Changing a nanobody against a PEGA domain

The target, a PEGA domain-containing protein from a marine sediment metagenome: MPVTTTKIVPFLEKAELSVNTTPVKGDVAIDGKRWGKAPLLGQFAAGSYEISFGAVEGYDSPGPERVTLRAGVLIGVTAEYKGAEERRLRVRYA

The starting nanobody: QVQLQESGGGLVQAGGSLRLSCAASGSISSSWLVGWYRQAPGKQRELVAVIQGGDAMYADSVKGRFTISRDNAKNTVYLQMDSLRPEDTAVYYCNAFNNRNYLEAYWGQGTQVTVSS

Here is the predicted structure of the unmutated complex.
């Protein structure tokens, strides 16, 4: 019997990303392109992305985060703004 | 650890309403993303709505028509679907995703929603 070769058809199944911020809602950019104000939900091609956060008056912004998105997987990022007089502690949930 | 059970699907005429329920057994932190996906025949599964704490997020195709909510006392997430259209016809799946452990996700078995014209 001939061997049946399974064709691996390259297809791009988009990854899903949720970005939220606490205790205030900040602007979010992906690879330097403004996406919108948190909370946000969207689809992206699989790959590595840098998430950055805009300023909110009275708060220190969280630093940027790099995430790797995989097709069929939802990645959730929650970033914390600290009040301007607080020592900032940024915790990435994973 | 967590089991999800959907209910509330059925047949409804266009313009009608349905409320889907997703009852969870086991602990789900307020930081988890809990929501609904749907899959129509011949299409890829798509995210419909997700709630994290008190923050609801929606796909553009359902904004203004669907409302996700969470009842923590009943450990249940709801999807209120109003102004239903035939293109909303799909199997709807509940999902709970632990964003502290990106590999920890739970799915229900699905409930059929059919919207007739």
């Amino acid at each position: 019997m001939p061997v049946t070769t399974t064709k691996i058809v390259p297809f791009l199944e988009k990854a899903e990303l949720s970005v939220n911020t606490t205790p205030v809602k900040g602007d979010v950019a992906i690879d330097g392109k403004r996406w919108g104000k948190a909370p946000l939900l969207g689809q992206f091609a699989a790959g590595s992305y840098e998430i950055s956060f805009g300023a909110v008056e009275g708060y220190d912004s969280p630093g940027p985060e790099r995430v790797t998105l995989r097709a069929g997987v939802l990645i959730g990022v929650t970033a914390e703004y600290k009040g301007a007089e607080e020592r900032r502690l940024r915790v990435r949930y994973a | 650890q967590v089991q999800l059970q959907e209910s509330g699907g059925g047949l409804v005429q266009a313009g009608g309403s349905l409320r889907l329920s997703c009852a969870a057994s086991g602990s789900i932190s307020s930081s988890w993303l809990v929501g609904w996906y749907r899959q129509a025949p011949g299409k890829q599964r798509e995210l419909v709505a997700v709630i994290q704490g008190g923050d609801a997020m929606y796909a553009d195709s359902v904004k203004g028509r669907f409302t996700i909510s969470r009842d923590n006392a009943k450990n249940t997430v709801y999807l209120q679907m109003d102004s239903l259209r035939p293109e909303d016809t799909a199997v709807y799946y509940c999902n709970a995703f632990n964003n502290r452990n990106y590999l920890e996700a739970y799915w229900g078995q699905g409930t059929q929603v059919t919207v007739s014209s």

The site lies mostly on the target's strands, with hydrophobic Leu41, Leu74 and Ile75, polar Glu16, Asn20 and Thr78, and Pro39 and Lys25 in loops. The nanobody meets it with all three CDR loops and part of its framework. Numbering runs sequentially along each chain, not by an antibody scheme.

Every structure and binding outcome here is computed, and none is measured. Each mutant is made from the best design so far, called the parent, and all changes are in the binder.

Is a mutant with glycine 53 to leucine and asparagine 99 to serine better, worse or the same as the parent? Gly53, in CDR2, has no steady contact, while Asn99, in CDR3, packs on target Gly76.

Prediction: Better, and both changes are kept. The pose shifts, Leu53 rests against target Thr22, and Ser99 only grazes Gly76. The added hydrophobic contact may help, but this mutant cannot separate the two changes.

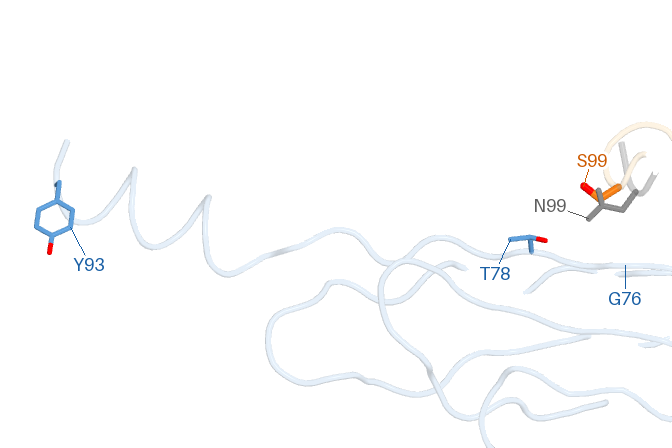
Asparagine 99 to serine near target Gly76, Thr78 and Tyr93, with the old side chain gray, the new one orange and target residues blue. In every panel, a dashed line is a polar contact in that particular model; the discussion ignores those that don't recur across predictions.

Is serine 99 to proline worth making? The serine makes only slight contact with target Gly76.

Prediction: Probably, yes. A large gain in binding is expected, and this becomes the parent. Pro99 packs on Gly76, and binder Tyr102 gains a hydrogen bond to that glycine's backbone. Proline restricts the backbone, so it may hold CDR3 in a shape that suits the strand.

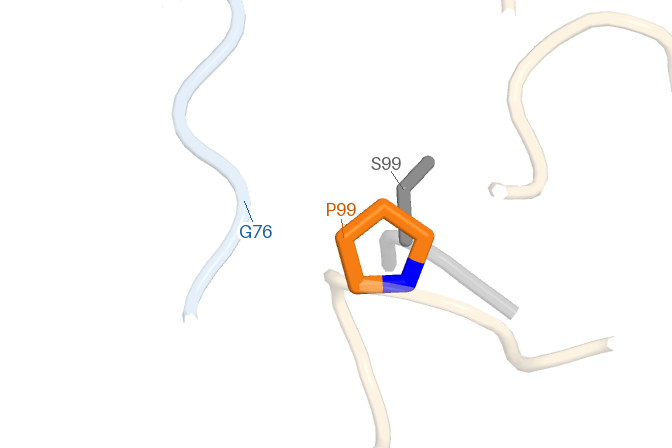
Serine 99 to proline beside target Gly76, with the old binder laid onto the new pose.

Where does aspartate 55 to arginine stand relative to the parent? Asp55, in CDR2, forms a salt bridge with target Lys25, hydrogen-bonds to Asn20, and packs on Asn20 and Pro39.

Prediction: Far behind, with no reliable pose. Arginine reverses the charge next to the target's lysine, probably turning attraction into repulsion.

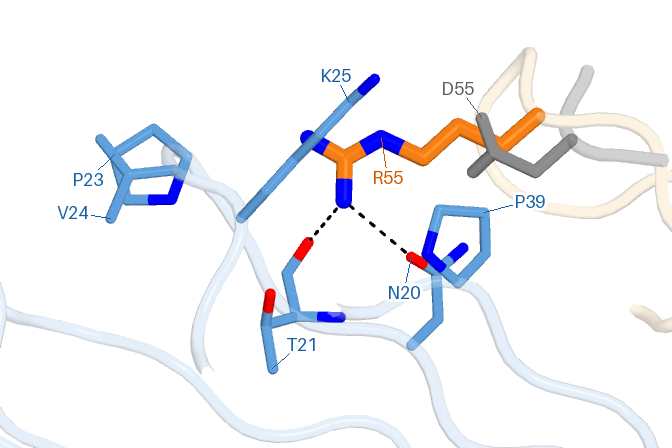
Aspartate 55 to arginine near target Asn20, Lys25 and Pro39.

Does tyrosine 102 to glycine make a stronger or weaker binder? This CDR3 tyrosine lies against target Ile75 and hydrogen-bonds to the backbone of Gly76.

Prediction: Much weaker. Gly102 makes a backbone hydrogen bond to target Thr6 instead. Removing the side chain leaves nothing here to cover Ile75 and probably loosens the loop.

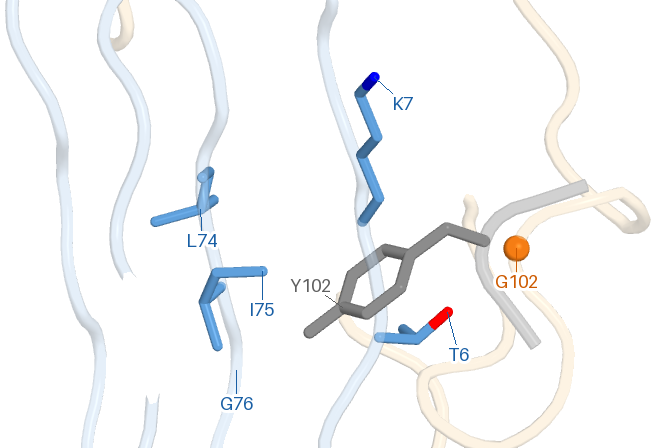
Tyrosine 102 to glycine near target Thr6, Ile75 and Gly76.

Is binding worse or better with methionine 57 to tryptophan and tyrosine 102 to valine? Met57, in CDR2, lies across target Pro39, Leu40 and Leu41, and Tyr102 contacts target Ile75 and Gly76.

Prediction: Much worse, and the binder cannot be placed with confidence. A rigid tryptophan may not fit where methionine bends, and valine has less reach than tyrosine. Either could be responsible.

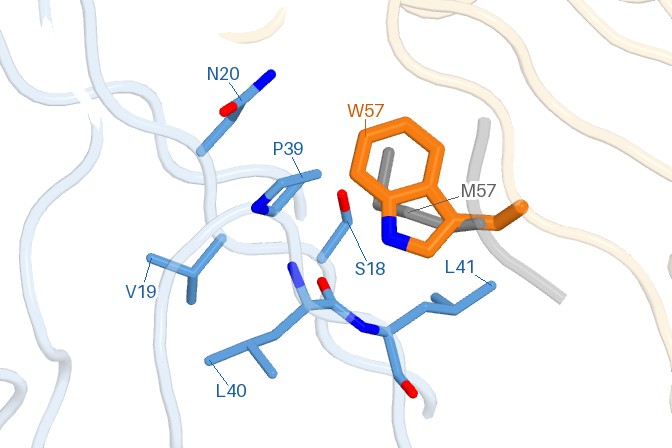
Methionine 57 to tryptophan near target Pro39, Leu40 and Leu41.

Is a mutant with leucine 33 to tyrosine and phenylalanine 97 to tryptophan better, worse or the same? Leu33, in CDR1, brushes target Ser18 and Gly76, and Phe97, in CDR3, packs on target Leu74.

Prediction: Worse. Tyr33 hydrogen-bonds to Ser18 and packs on Ser18 and Gly76, while Trp97 covers Leu74 and Gly76. The added contacts do not explain the loss, though two larger rings might crowd each other.

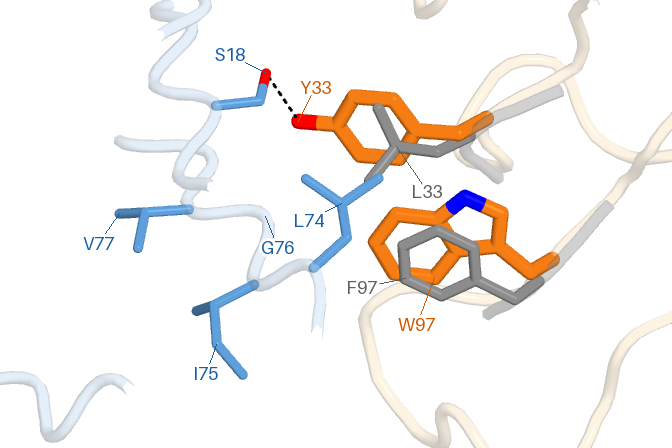
Leucine 33 to tyrosine and phenylalanine 97 to tryptophan near target Ser18, Leu74 and Gly76.

Are leucine 53 to phenylalanine and alanine 105 to proline worth making together? Leu53 now lightly touches target Asn20, Thr22 and Thr78, while Ala105, in CDR3, has no lasting contact.

Prediction: Probably not; binding is expected to fall. Phe53 packs on both threonines, and Pro105 stays off the target. The contacts give no clear cause, and either the ring's bulk or the proline's effect on the loop could matter.

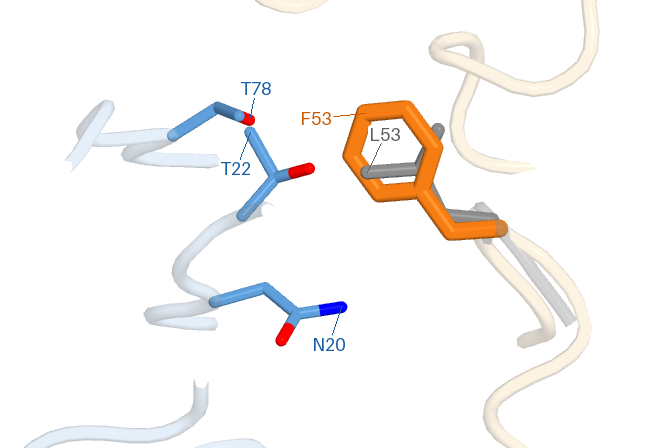
Leucine 53 to phenylalanine near target Asn20, Thr22 and Thr78.

Where does a mutant with leucine 53 to lysine and aspartate 55 to asparagine stand? Leu53 skims target Asn20, Thr22 and Thr78, and Asp55 engages target Asn20, Lys25 and Pro39.

Prediction: Far behind the parent, without a dependable pose. Together the changes remove a negative charge and add a positive one, which plausibly suits the area around target Lys25 poorly.

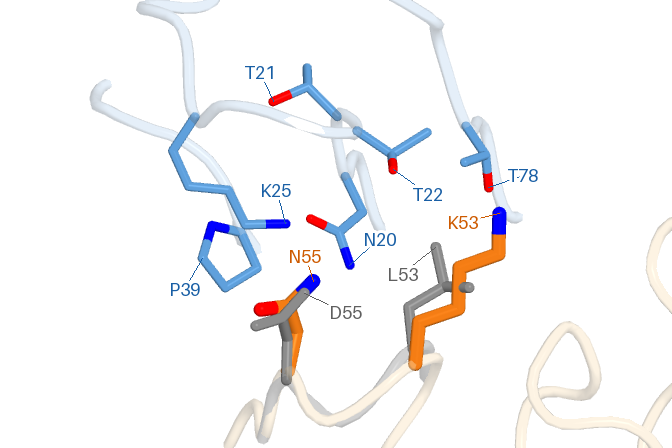
Aspartate 55 to asparagine and leucine 53 to lysine near target Asn20, Thr22 and Lys25, with the mutant laid onto the parent's pose.

Does glutamine 52 to serine make a stronger or weaker binder? Gln52, in CDR2, hydrogen-bonds to target Thr78 and, through its backbone, to target Asn20.

Prediction: Much weaker. Ser52 keeps the backbone bond but seems too short to reach Thr78. The pose shifts, and although binder residues 33, 53 and 97 gain packing, Tyr102 loses its bond to target Gly76.

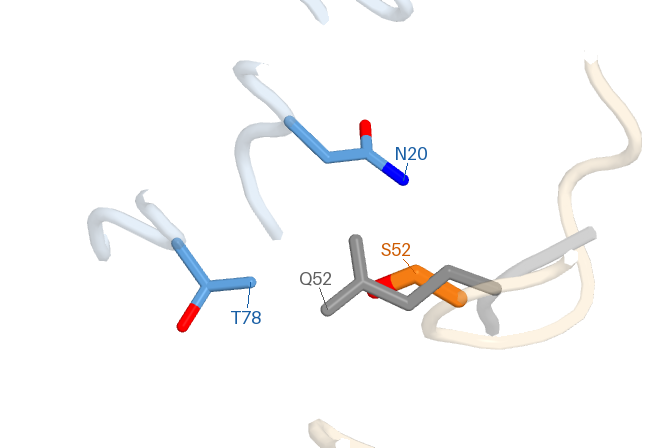
Glutamine 52 to serine near target Asn20 and Thr78.

Is binding worse or better with phenylalanine 97 to glutamine? The ring sits against target Leu74.

Prediction: Better, and the change carries forward. Gln97 hydrogen-bonds to the backbone of Leu74, binder Leu33 now packs on that leucine, and Tyr102 reaches target Val73. The Pro99 packing and Tyr102 bond at target Gly76 are lost. An amide can pair with exposed strand backbone as phenylalanine cannot, which may outweigh those losses.

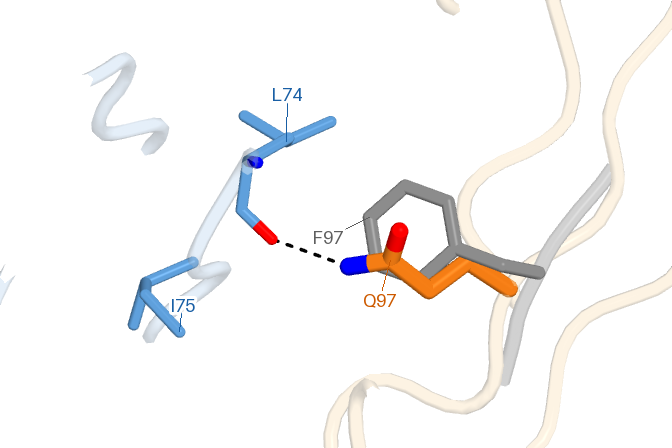
Phenylalanine 97 to glutamine beside target Leu74 and Ile75.

Is methionine 57 to valine better, worse or the same as this parent? Met57 still spans target Pro39, Leu40 and Leu41.

Prediction: Much worse. Val57 touches the same residues, but the pose moves, and binder Leu33 trades target Leu74 for Gly76. A short, branched side chain may reach this patch only by pulling the binder out of position.

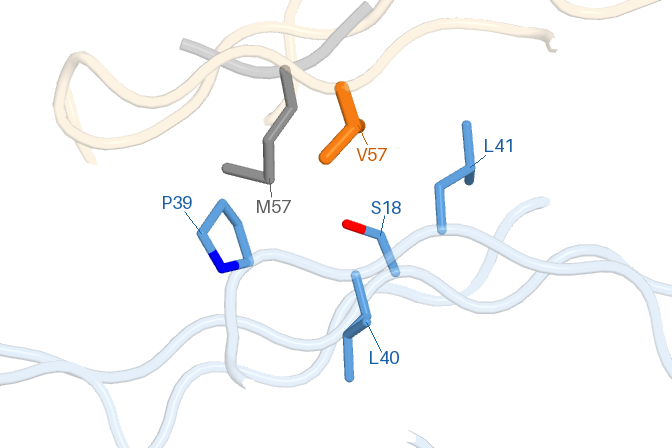
Methionine 57 to valine near target Pro39, Leu40 and Leu41.

Are glutamine 52 to histidine and leucine 53 to phenylalanine worth making? Gln52 bonds to target Asn20 and Thr78, and Leu53 grazes those residues and Thr22.

Prediction: Probably not; a large drop in binding is expected, and no trustworthy pose emerges. Adjacent rings may crowd this part of CDR2, and histidine may miss the Thr78 bond, but their effects cannot be told apart.

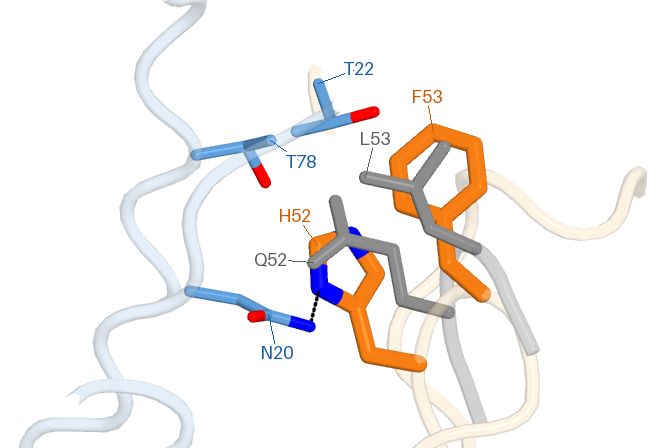
Glutamine 52 to histidine and leucine 53 to phenylalanine near target Asn20, Thr22 and Thr78.

Where does proline 99 to valine stand relative to the parent? Pro99 now has only a faint contact with target Gly76.

Prediction: Far behind. Val99 packs on Gly76, but the pose shifts. Binder Gln52 gains contacts with target Ser18, Asn20 and the Val77 backbone, while Tyr102 leaves target Val73. With proline outdoing both serine and valine, its value seems to lie in loop shape more than contact.

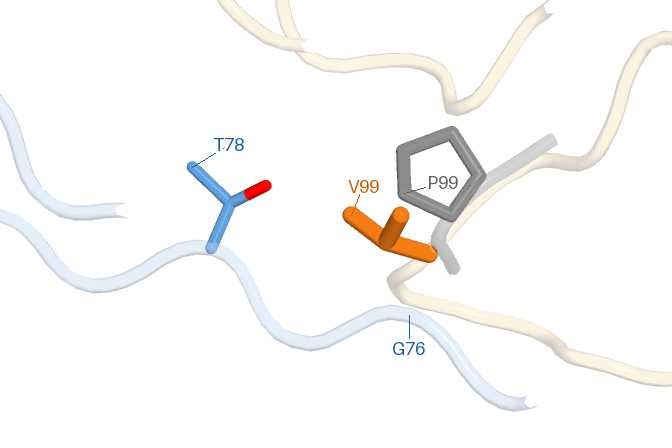
Proline 99 to valine near target Gly76 and Thr78.

Does tyrosine 102 to isoleucine make a stronger or weaker binder? In this parent, Tyr102 hydrogen-bonds to target Arg70 and packs on Val73 and Ile75.

Prediction: Neither, about on par, so tyrosine stays. Ile102 keeps only the Ile75 contact, and binder Pro99 packs on target Gly76 again. Set beside the glycine mutant, this suggests that covering Ile75 matters more than the hydroxyl does.

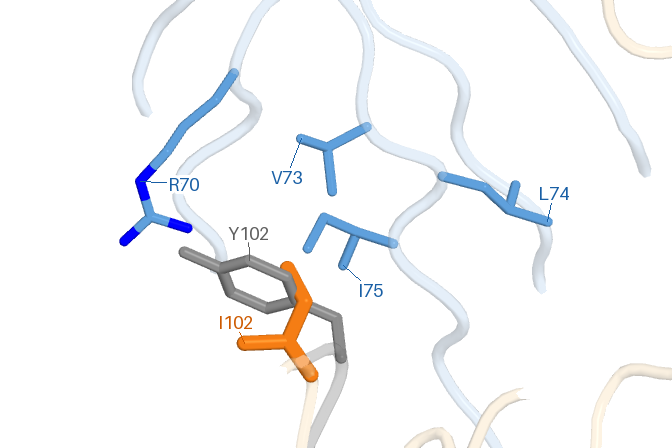
Tyrosine 102 to isoleucine near target Arg70, Val73 and Ile75.

Is binding worse or better with leucine 53 to alanine? The leucine sits at the edge of contact with target Asn20, Thr22 and Thr78.

Prediction: Much worse. Ala53 has no steady contact. Such light contacts hardly explain so large a loss, so leucine may also shield nearby hydrogen bonds or support CDR2.

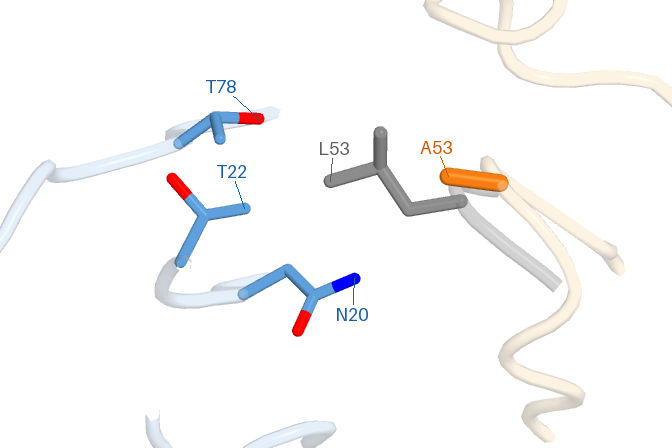
Leucine 53 to alanine near target Asn20, Thr22 and Thr78.

Is aspartate 55 to tyrosine better, worse or the same as the parent? Asp55 pairs with target Lys25, bonds to Asn20 and rests on Pro39.

Prediction: Much worse. Tyr55 packs on Lys25 and Pro39, but the salt bridge and hydrogen bond are gone. In the shifted pose, binder Gln97 gains a bond to the target's Gly76 backbone, while Gln52 loses target Asn20 and Tyr102 loses target Val73. Packing apparently cannot replace the charge pairing.

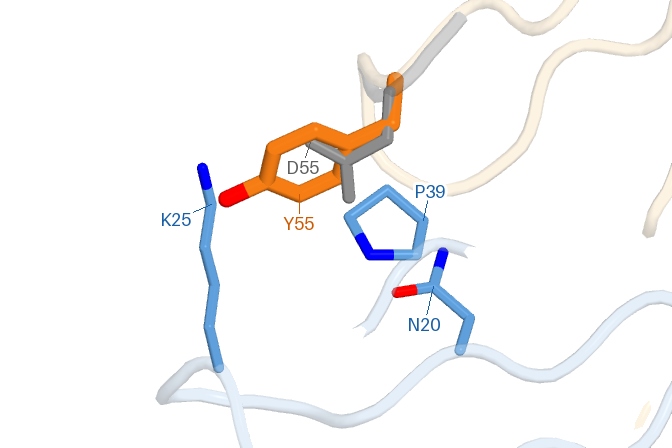
Aspartate 55 to tyrosine near target Asn20, Lys25 and Pro39.

Are aspartate 55 to proline and tyrosine 102 to leucine worth making? Asp55 contacts target Asn20, Lys25 and Pro39, and Tyr102 contacts target Arg70, Val73 and Ile75.

Prediction: Probably not; binding is expected to fall steeply, and the pose is uncertain. Losing Asp55 is the likelier cause, since isoleucine is tolerated at 102, but neither change is tested alone.

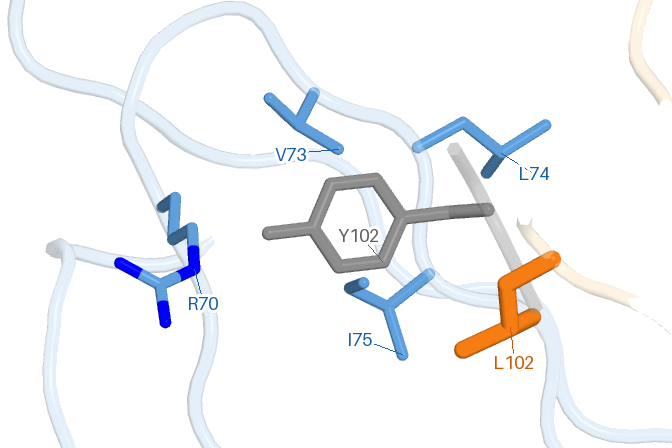
Tyrosine 102 to leucine near target Arg70, Val73 and Ile75, with the mutant laid onto the parent's pose.

The best design overall carries glycine 53 to leucine, phenylalanine 97 to glutamine and asparagine 99 to proline. It has a confidently modelled interface and is predicted to bind far better than the start.

Its sequence: QVQLQESGGGLVQAGGSLRLSCAASGSISSSWLVGWYRQAPGKQRELVAVIQLGDAMYADSVKGRFTISRDNAKNTVYLQMDSLRPEDTAVYYCNAQNPRNYLEAYWGQGTQVTVSS

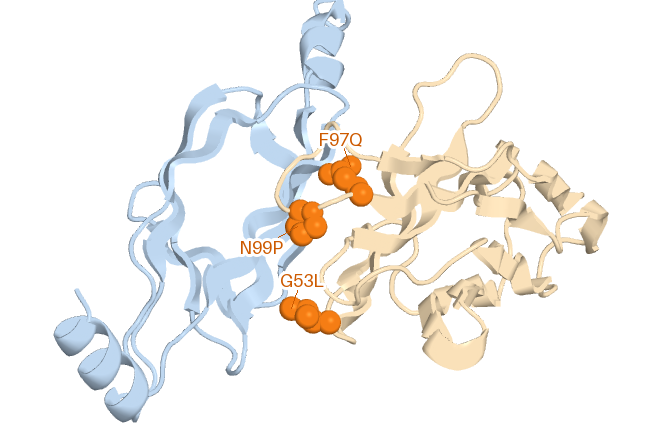
The whole final complex, target pale blue and binder pale orange, with side chains that differ from the start as orange spheres.

In CDR2, the predictions favor aspartate at 55 for target Lys25 and Asn20, a glutamine at 52 long enough to reach Thr78, leucine at 53, and a flexible methionine at 57 across target Pro39, Leu40 and Leu41. In CDR3, they favor glutamine at 97 for the target's Leu74 backbone, proline at 99, and tyrosine or isoleucine at 102 over target Ile75. Binder Leu33 and framework Leu47 complete the packing around target Leu74, with Leu47 also touching Glu16 and Leu41.

The predictions disfavor losing the negative charge at 55, shortening side chains at 52, 53 or 57, replacing Pro99, and stripping 102 to glycine. Added aromatic bulk also fares poorly, though mostly in paired changes, and extra contacts alone are no guide to better predicted binding.